# Fitting a helical minibinder to a tetratricopeptide repeat protein

How do you cover a greasy surface that is fringed with charge? The target, a tetratricopeptide repeat protein from Prolixibacter, displays methionines and aromatic rings among lysines and acidic residues. A binder has to bury the former while leaving the latter water or a polar partner.

Target sequence: MNEKLTKAKEAYERGELEEVFSILNNDEINELDSTVNMLLGMSYYKMQEWGKALNCFNAVVSVEPENKNAKGYIDMIQNILKFYHKDRYNP

Starting binder, 90 residues: SLEELRRRRREIRERARKALIKVNQFFQELYDKVWFEGESPDGGEAVRERLDKEVDKFQPRFNEAVERIERLYDRGIERLEEEMEREERQ

Folding the sequences together gives this model.
Amino acid sequence: MNEKLTKAKEAYERGELEEVFSILNNDEINELDSTVNMLLGMSYYKMQEWGKALNCFNAVVSVEPENKNAKGYIDMIQNILKFYHKDRYNP
Amino acid sequence: SLEELRRRRREIRERARKALIKVNQFFQELYDKVWFEGESPDGGEAVRERLDKEVDKFQPRFNEAVERIERLYDRGIERLEEEMEREERQ
């Protein structure tokens, strides 16, 4: 677990988002782990996959309600979505 | 014409969206930095407390920037929609 998380963090810092997904979207990874969900959410955010990123950060907050990083990302996603209107993502 | 007013409405919305993207990009770097510092092996209760204080310091600036963009957008949209309503009554 810790070795995979370290590699995923390093991949994220290099901008290697496909490598992050390869390491973390794995049957051996606990999908409820907050560190996993932060890295996945941050990666989806960089890909502008707003719905997927939001799901990840909501999962973090459900376990860690005081996590200011996850809440900050949620706020950033929500202020963008306010101006897209839902119809733009569901044509 | 209503077509020109609808075009102007789309432009106002796009300007607000672009401004919010720039604000988000700046604060994303701050949130990432704080998260990685808190995930370091040297992280402890004192480090986490310091990092929470850093978020408390920049979060009002983030909120203020977003609120400013939203106020300008709301004022511009409200005026434009009143013009559109007058055009539709003709």
């Amino acid at each position: 677990m810790n070795e995979k998380l370290t590699k995923a963090k390093e991949a994220y810092e290099r901008g290697e988002l496909e490598e992050v997904f390869s390491i973390l979207n794995n049957d051996e990874i606990n999908e409820l782990d907050s560190t996993v969900n932060m890295l996945l959410g941050m990666s989806y955010y960089k890909m502008q996959e707003w719905g997927k990123a939001l799901n990840c950060f909501n999962a973090v907050v459900s376990v860690e309600p005081e996590n200011k990083n996850a809440k900050g990302y949620i706020d950033m996603i929500q202020n963008i979505l306010k101006f897209y209107h839902k119809d733009r993502y569901n044509p | 014409s209503l077509e020109e007013l609808r075009r102007r409405r789309r432009e106002i919305r796009e300007r607000a969206r672009k401004a919010l993207i720039k604000v988000n990009q700046f604060f994303q770097e701050l949130y990432d930095k704080v998260w990685f510092e808190g995930e370091s092996p040297d992280g402890g209760e004192a480090v986490r407390e310091r990092l929470d204080k850093e978020v408390d310091k920049f979060q009002p600036r983030f909120n203020e920037a977003v609120e400013r963009i939203e106020r300008l957008y709301d004022r511009g949209i409200e005026r434009l929609e009143e013009e559109m309503e007058r055009e539709e009554r003709q």

All structures and binding changes here are computed predictions, not experimental observations. Each mutant is built from and compared with the best design so far, called the reference.

## The target's Phe83 and Lys68

The first mutant changes the binder's Arg8 to Glu, Arg13 to Tyr, Asn24 to Ala and Glu70 to Phe. It comes out ahead in the prediction and becomes the reference. Arg13 lay against target Phe83; in a shifted pose, Tyr13 also reaches target Lys86 and Tyr89 and hydrogen-bonds to the backbone. Ala24 gives up hydrogen bonds, Phe70 loses a salt bridge, and position 8 stays off the interface. The tyrosine's wider coverage may help, but no edit is isolated.

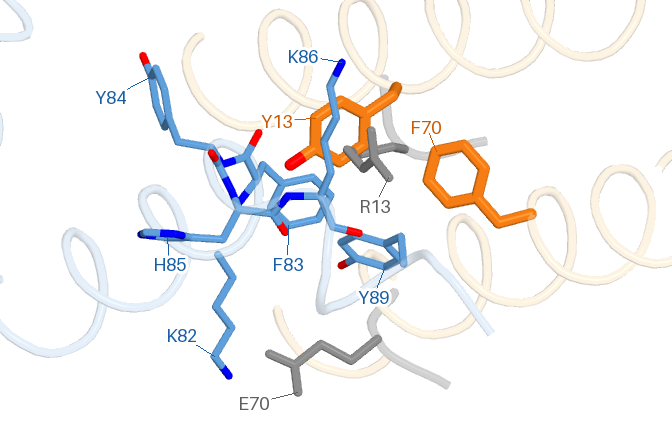
Arg13 to Tyr and Glu70 to Phe near target Lys82, Phe83 and Lys86, with old side chains gray, new ones orange and the target blue. The close-ups each come from a single predicted structure, whose polar contacts are dashed; the text counts only contacts that most of the models share.

Ser40 to Gln with Glu49 to Asp scores below the reference. The binder's loop position 40 has no lasting contact either way, and both acids only graze target Lys68, so the contacts leave this unexplained.

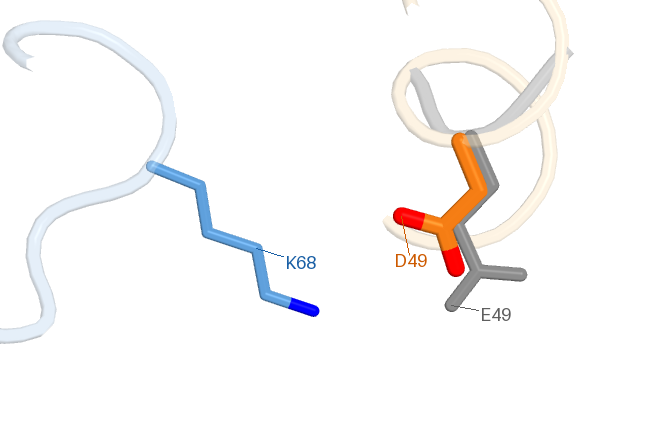
Glu49 to Asp beside target Lys68.

## Helix 1 and the target's C-terminal stretch

Arg17 to Lys, Gln25 to Gly, Glu49 to Asp and Asp56 to Glu together are expected to hurt badly. Binder Lys17 still rests on target Phe83 and Tyr84, but positions 17 and 25 both lose hydrogen bonds to the target backbone. Glycine may also loosen the helix. A new salt bridge from binder Asp49 to target Lys68 apparently cannot compensate.

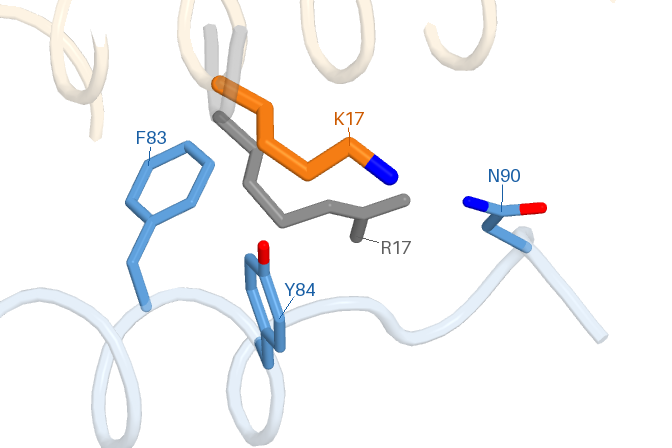
Arg17 to Lys beside target Phe83 and Tyr84.

Another mutant combines Arg17 to Lys, Ile21 to Leu, Gln25 to Asn and Arg48 to Ala, and lands far behind in the prediction. The same backbone hydrogen bonds disappear. Binder Ile21 touched target Gln48, Trp50 and Ile80, whereas the differently branched leucine keeps only Trp50.

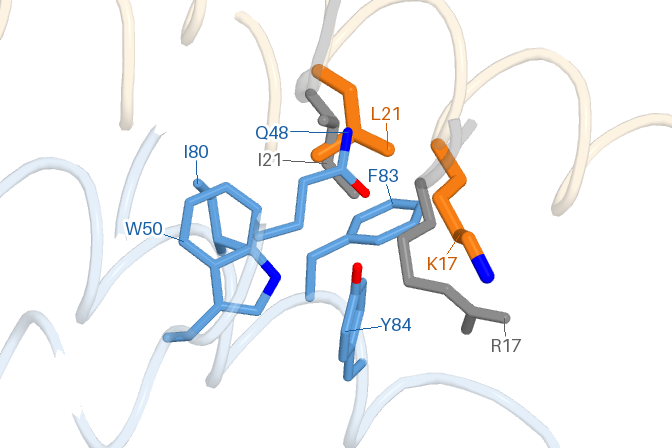
Ile21 to Leu and Arg17 to Lys near target Trp50, Ile80, Phe83 and Tyr84.

Arg9 to Leu with Phe70 to Thr scores far below the reference. Neither original residue had a firm contact, and binder Thr70 actually gains one with target Lys86. The cost may be indirect, since binder Phe62 leaves target Phe83 and binder Asp32 loses its salt bridge to target Lys46.

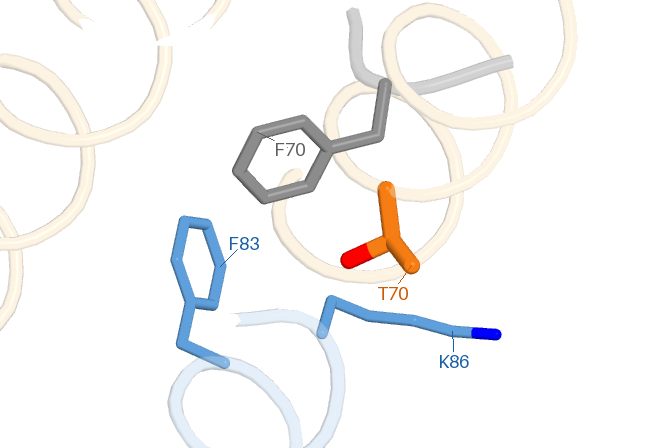
Phe70 to Thr near target Phe83 and Lys86, with the old binder overlaid on the new pose.

## Along helix 1, from the target's Tyr12 to Tyr84

Arg9 to Leu, Asp32 to Val, Phe36 to Trp and Asn63 to Glu are expected to hurt greatly as a set. The model cannot place this mutant reliably, so its contacts are unknown. In the reference, binder Asp32 hydrogen-bonds to target Tyr12, which valine's side chain cannot do, and binder Phe36 fills a neighboring spot that tryptophan might overcrowd.

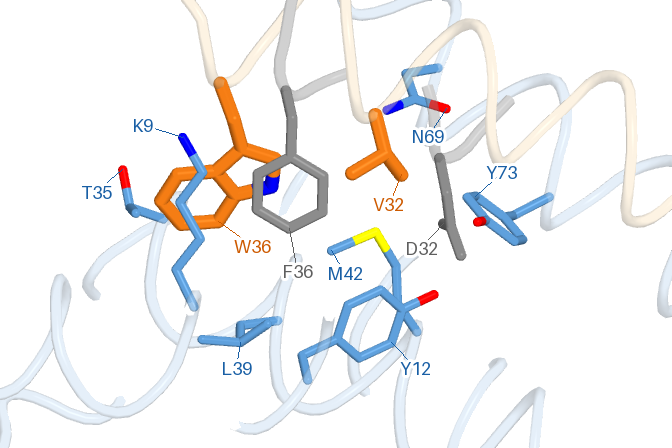
Phe36 to Trp and Asp32 to Val near target Lys9, Tyr12 and Met42.

With Arg17 to Leu and Glu67 to Asp, the mutant scores above the reference and replaces it. Binder Leu17 drops arginine's backbone hydrogen bond but stays against target Phe83 and Tyr84, while binder Asp67 forms a salt bridge to target Lys86 that glutamate lacked. So that hydrogen bond looks dispensable, and a nonpolar side chain may suit these rings better than lysine does.

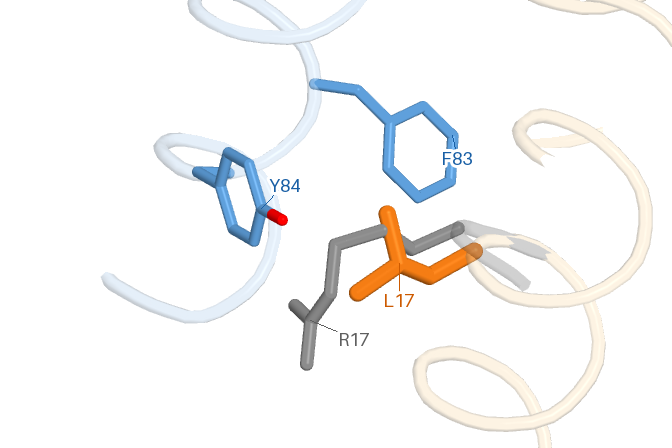
Arg17 to Leu against target Phe83 and Tyr84.

Gln28 to Phe, Arg48 to Asp, Gln59 to His and Asp67 to Gln come out about level in the prediction, leaving the reference in place. The pose shifts, and binder Phe28 trades hydrogen bonds for a hydrophobic berth among target Tyr45, Trp50, Tyr73, Met76, Ile77 and Ile80. Binder His59 hydrogen-bonds to target Asp75, but positions 48 and 67 lose their contacts. Gains and losses may cancel.

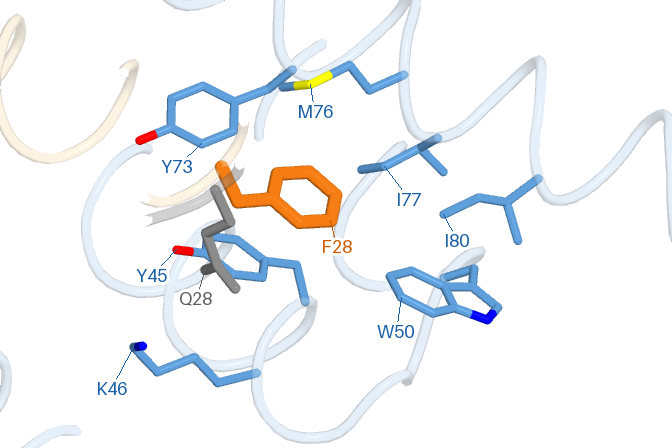
Gln28 to Phe among target Tyr45, Trp50, Tyr73 and Met76.

Phe36 to Leu plus Asp56 to Pro comes out behind in the prediction. The binder's ring spanned target Lys9, Tyr12, Glu13 and Met42; leucine reaches only Glu13. Proline removes an acid near target Asp75, but probably strains helix 2.

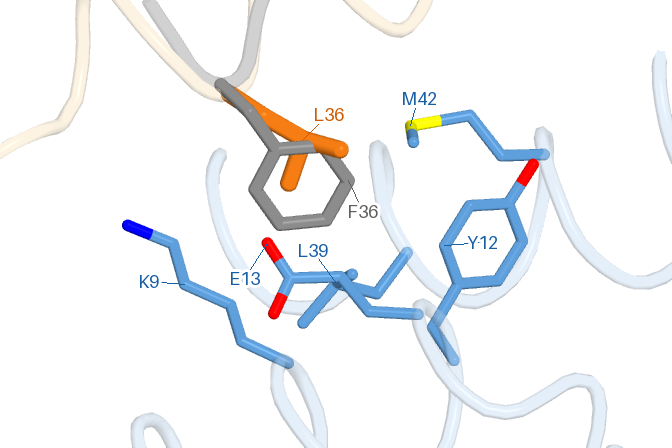
Phe36 to Leu near target Lys9, Tyr12, Glu13 and Met42.

## Around the target's Asn79 and Ile80

Leu20 to Met, Ala24 to Gln, Glu45 to Ser and Asp67 to Asn put the next mutant far below the reference. Binder Met20 keeps target Phe83 but loses Ile80, which binder Gln24 now touches along with Met76. Neutral Asn67 cannot hold the salt bridge to target Lys86, though the mutant with Gln67 lost it too and stayed level.

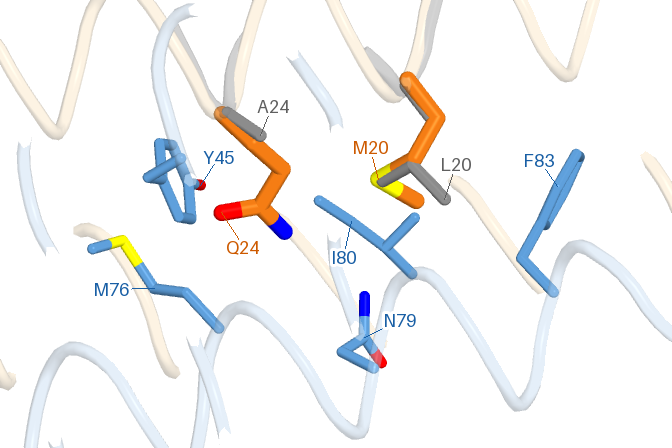
Ala24 to Gln and Leu20 to Met near target Met76, Ile80 and Phe83.

A large predicted setback follows from Leu20 to Glu, Glu39 to Asp, Phe62 to Asp and Phe70 to Tyr. Binder Leu20 and Phe62 both leaned on target Phe83, and neither acid does, although Tyr70 moves onto it as the pose shifts. Binder Glu20 hydrogen-bonds to target Asn79, but putting charge beside target Ile80 probably costs more in lost hydration.

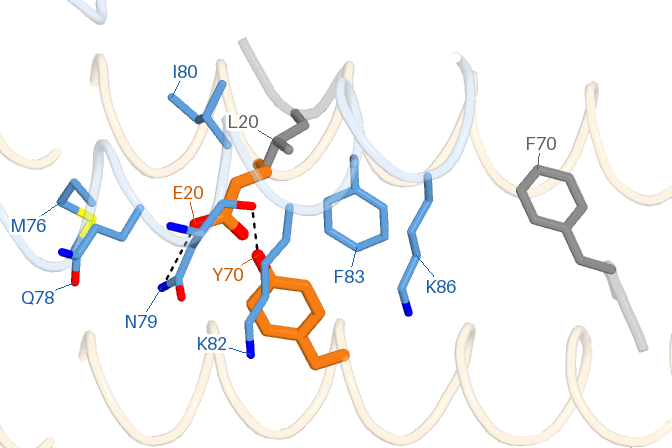
Leu20 to Glu and Phe70 to Tyr near target Asn79, Ile80 and Phe83.

Gln59 to Asn with Val66 to Thr is expected to hurt severely. The binder's shorter amide no longer reaches target Asn79, and Thr66 moves from target Phe83 to Asn79 in an altered pose. Threonine is shaped like valine, so its polarity may be what suits the ring poorly.

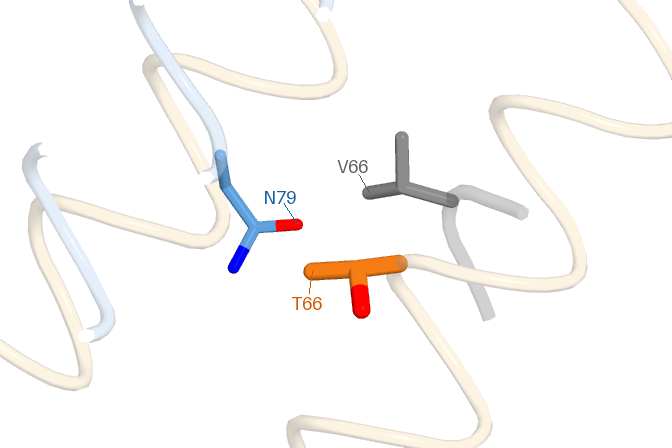
Val66 to Thr beside target Asn79, with the old binder overlaid on the new pose.

## The binder's aromatic side chains and their neighbors

Tyr31 to Ile, Trp35 to Ala, Glu45 to Trp and Arg48 to Ile finish far behind in the prediction. Binder Trp35 nestled among target Lys9, Thr35, Met38, Leu39, Met42 and Asn69, and alanine reaches none of them. Binder Ile31 keeps target Tyr73 but loses Gly72 and Met76, while the new Trp45 finds no partner. Lost burial is the likely cause.

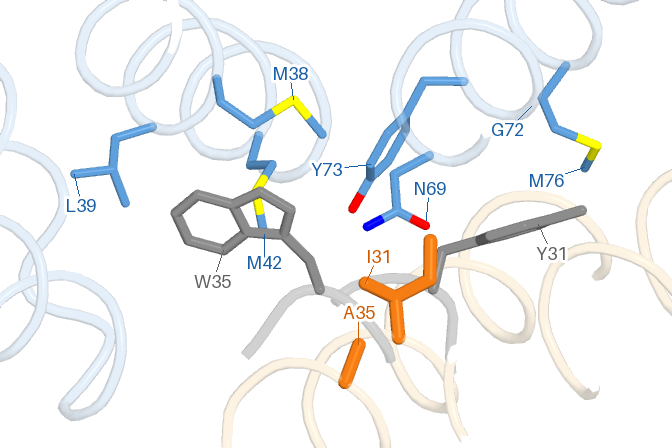
Trp35 to Ala and Tyr31 to Ile near target Met38, Leu39, Met42 and Tyr73.

Tyr13 to Phe paired with Phe62 to Met scores far below the reference. Binder Tyr13 covered target Phe83, Tyr84, Lys86 and Asp87; without the hydroxyl, and in a shifted pose, the ring keeps only Phe83. Binder Met62 loses Phe83 altogether, so either edit could be responsible.

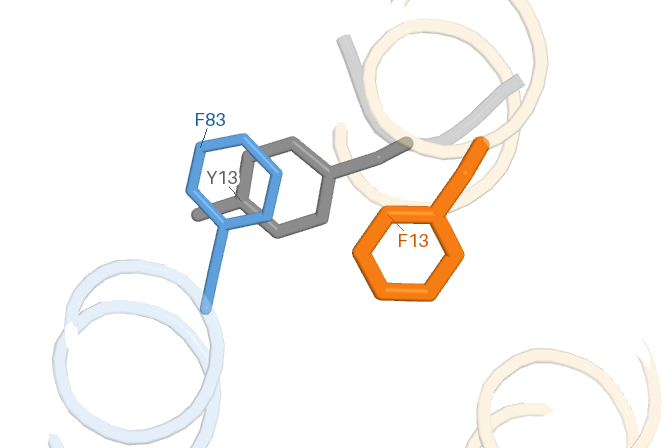
Tyr13 to Phe beside target Phe83, with the old binder overlaid on the new pose.

Tyr13 to His, Gln25 to Asn, Phe36 to Ala and Asp67 to Trp are together expected to hurt. As the pose moves, binder His13 holds target Phe83 and hydrogen-bonds to Asp87, but covers less than tyrosine. Binder Ala36 vacates the patch around target Tyr12, and Trp67 forfeits the salt bridge.

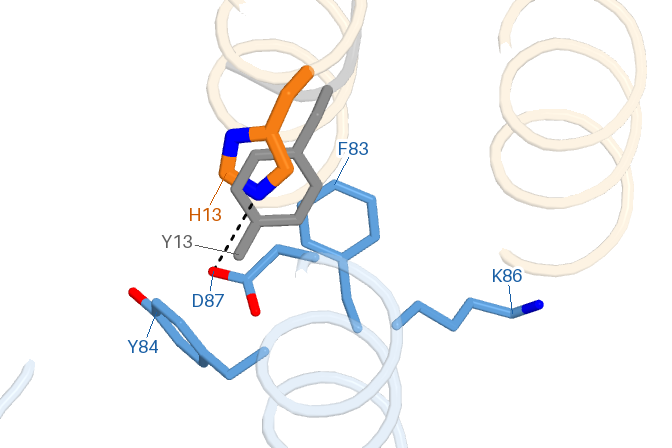
Tyr13 to His near target Phe83, Tyr84, Lys86 and Asp87.

The mutant with Arg10 to Leu, Phe27 to Asn, Phe36 to Ile and Arg48 to Lys falls far behind in the prediction. Binder Asn27 still meets target Met76, but Lys48 slips off target Lys68. Like leucine, binder Ile36 touches only target Glu13, again suggesting that this spot favors a flat ring of phenylalanine's size.

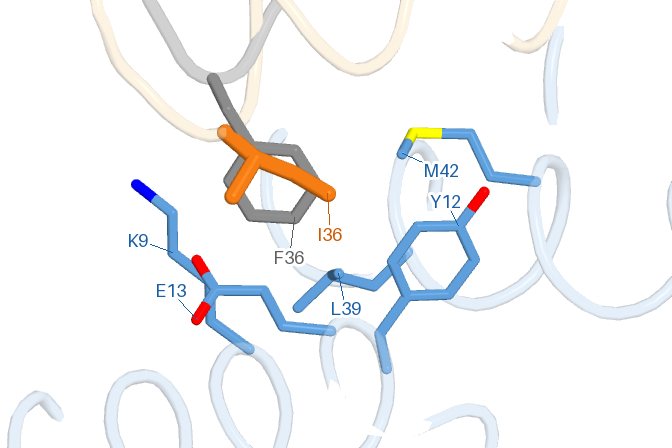
Phe36 to Ile near target Lys9, Tyr12, Glu13 and Met42.

Gln25 to Phe with Asp52 to Asn scores about even, so the reference stands. Binder Phe25 settles against target Lys46 and Gln48, which glutamine only brushed, and Asn52 meets target Lys68. The pose shifts and binder Arg9 and Tyr13 let go of target Lys86, perhaps offsetting those gains.

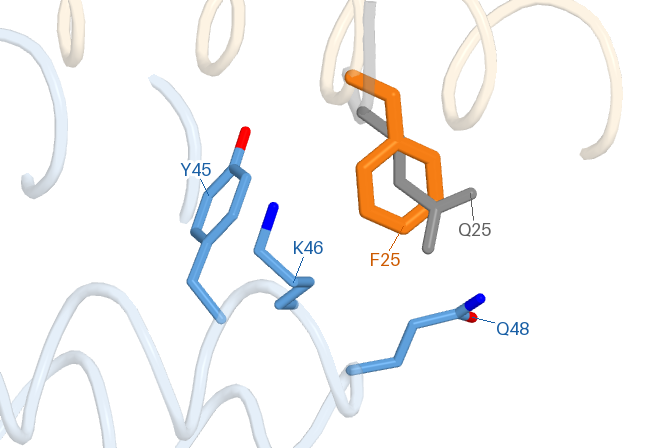
Gln25 to Phe near target Tyr45, Lys46 and Gln48.

## What the site asks for

The best design carries Arg8 to Glu, Arg13 to Tyr, Arg17 to Leu, Asn24 to Ala, Glu67 to Asp and Glu70 to Phe. It scores above the starting binder, with a confidently modelled interface.

Final sequence: SLEELRRERREIYERALKALIKVAQFFQELYDKVWFEGESPDGGEAVRERLDKEVDKFQPRFNEAVDRIFRLYDRGIERLEEEMEREERQ

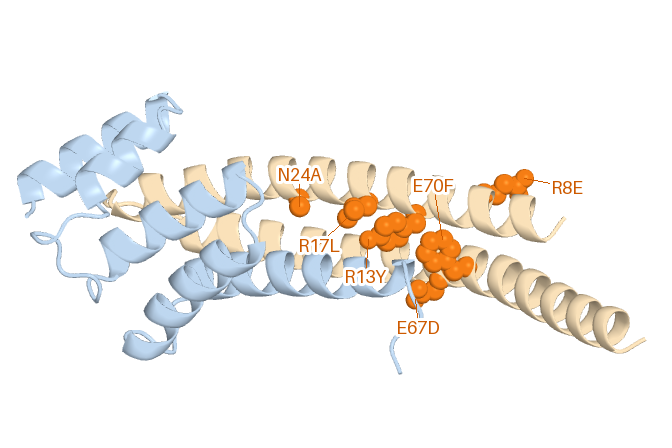
The final complex, with the target pale blue, the binder pale orange and the changed side chains as orange spheres.

Because edits came in groups, preferences at single positions are inferences. The predictions favor large aromatics on the binder's helix 1: Trp35 and Phe36 around target Met42, and Tyr31 over target Tyr73 and Met76. Beside them, binder Asp32 supplies hydrogen bonds to target Tyr12 and Tyr73.

At the other end, they favor surrounding target Phe83 with binder Tyr13 and the nonpolar Leu17, Leu20, Phe62 and Val66. On the edges, binder Gln59 and Asn63 meet target Asn79, and binder Asp67 offers target Lys86 a salt bridge that may be optional.

The predictions argue against shrinking the aromatics at 13, 31, 35 and 36, putting acids or a hydroxyl at the nonpolar positions 20, 62 and 66, and placing glycine or proline within the helices. Extra rings at binder positions 25 and 28 appear tolerated, but bring no predicted gain in the combinations tried.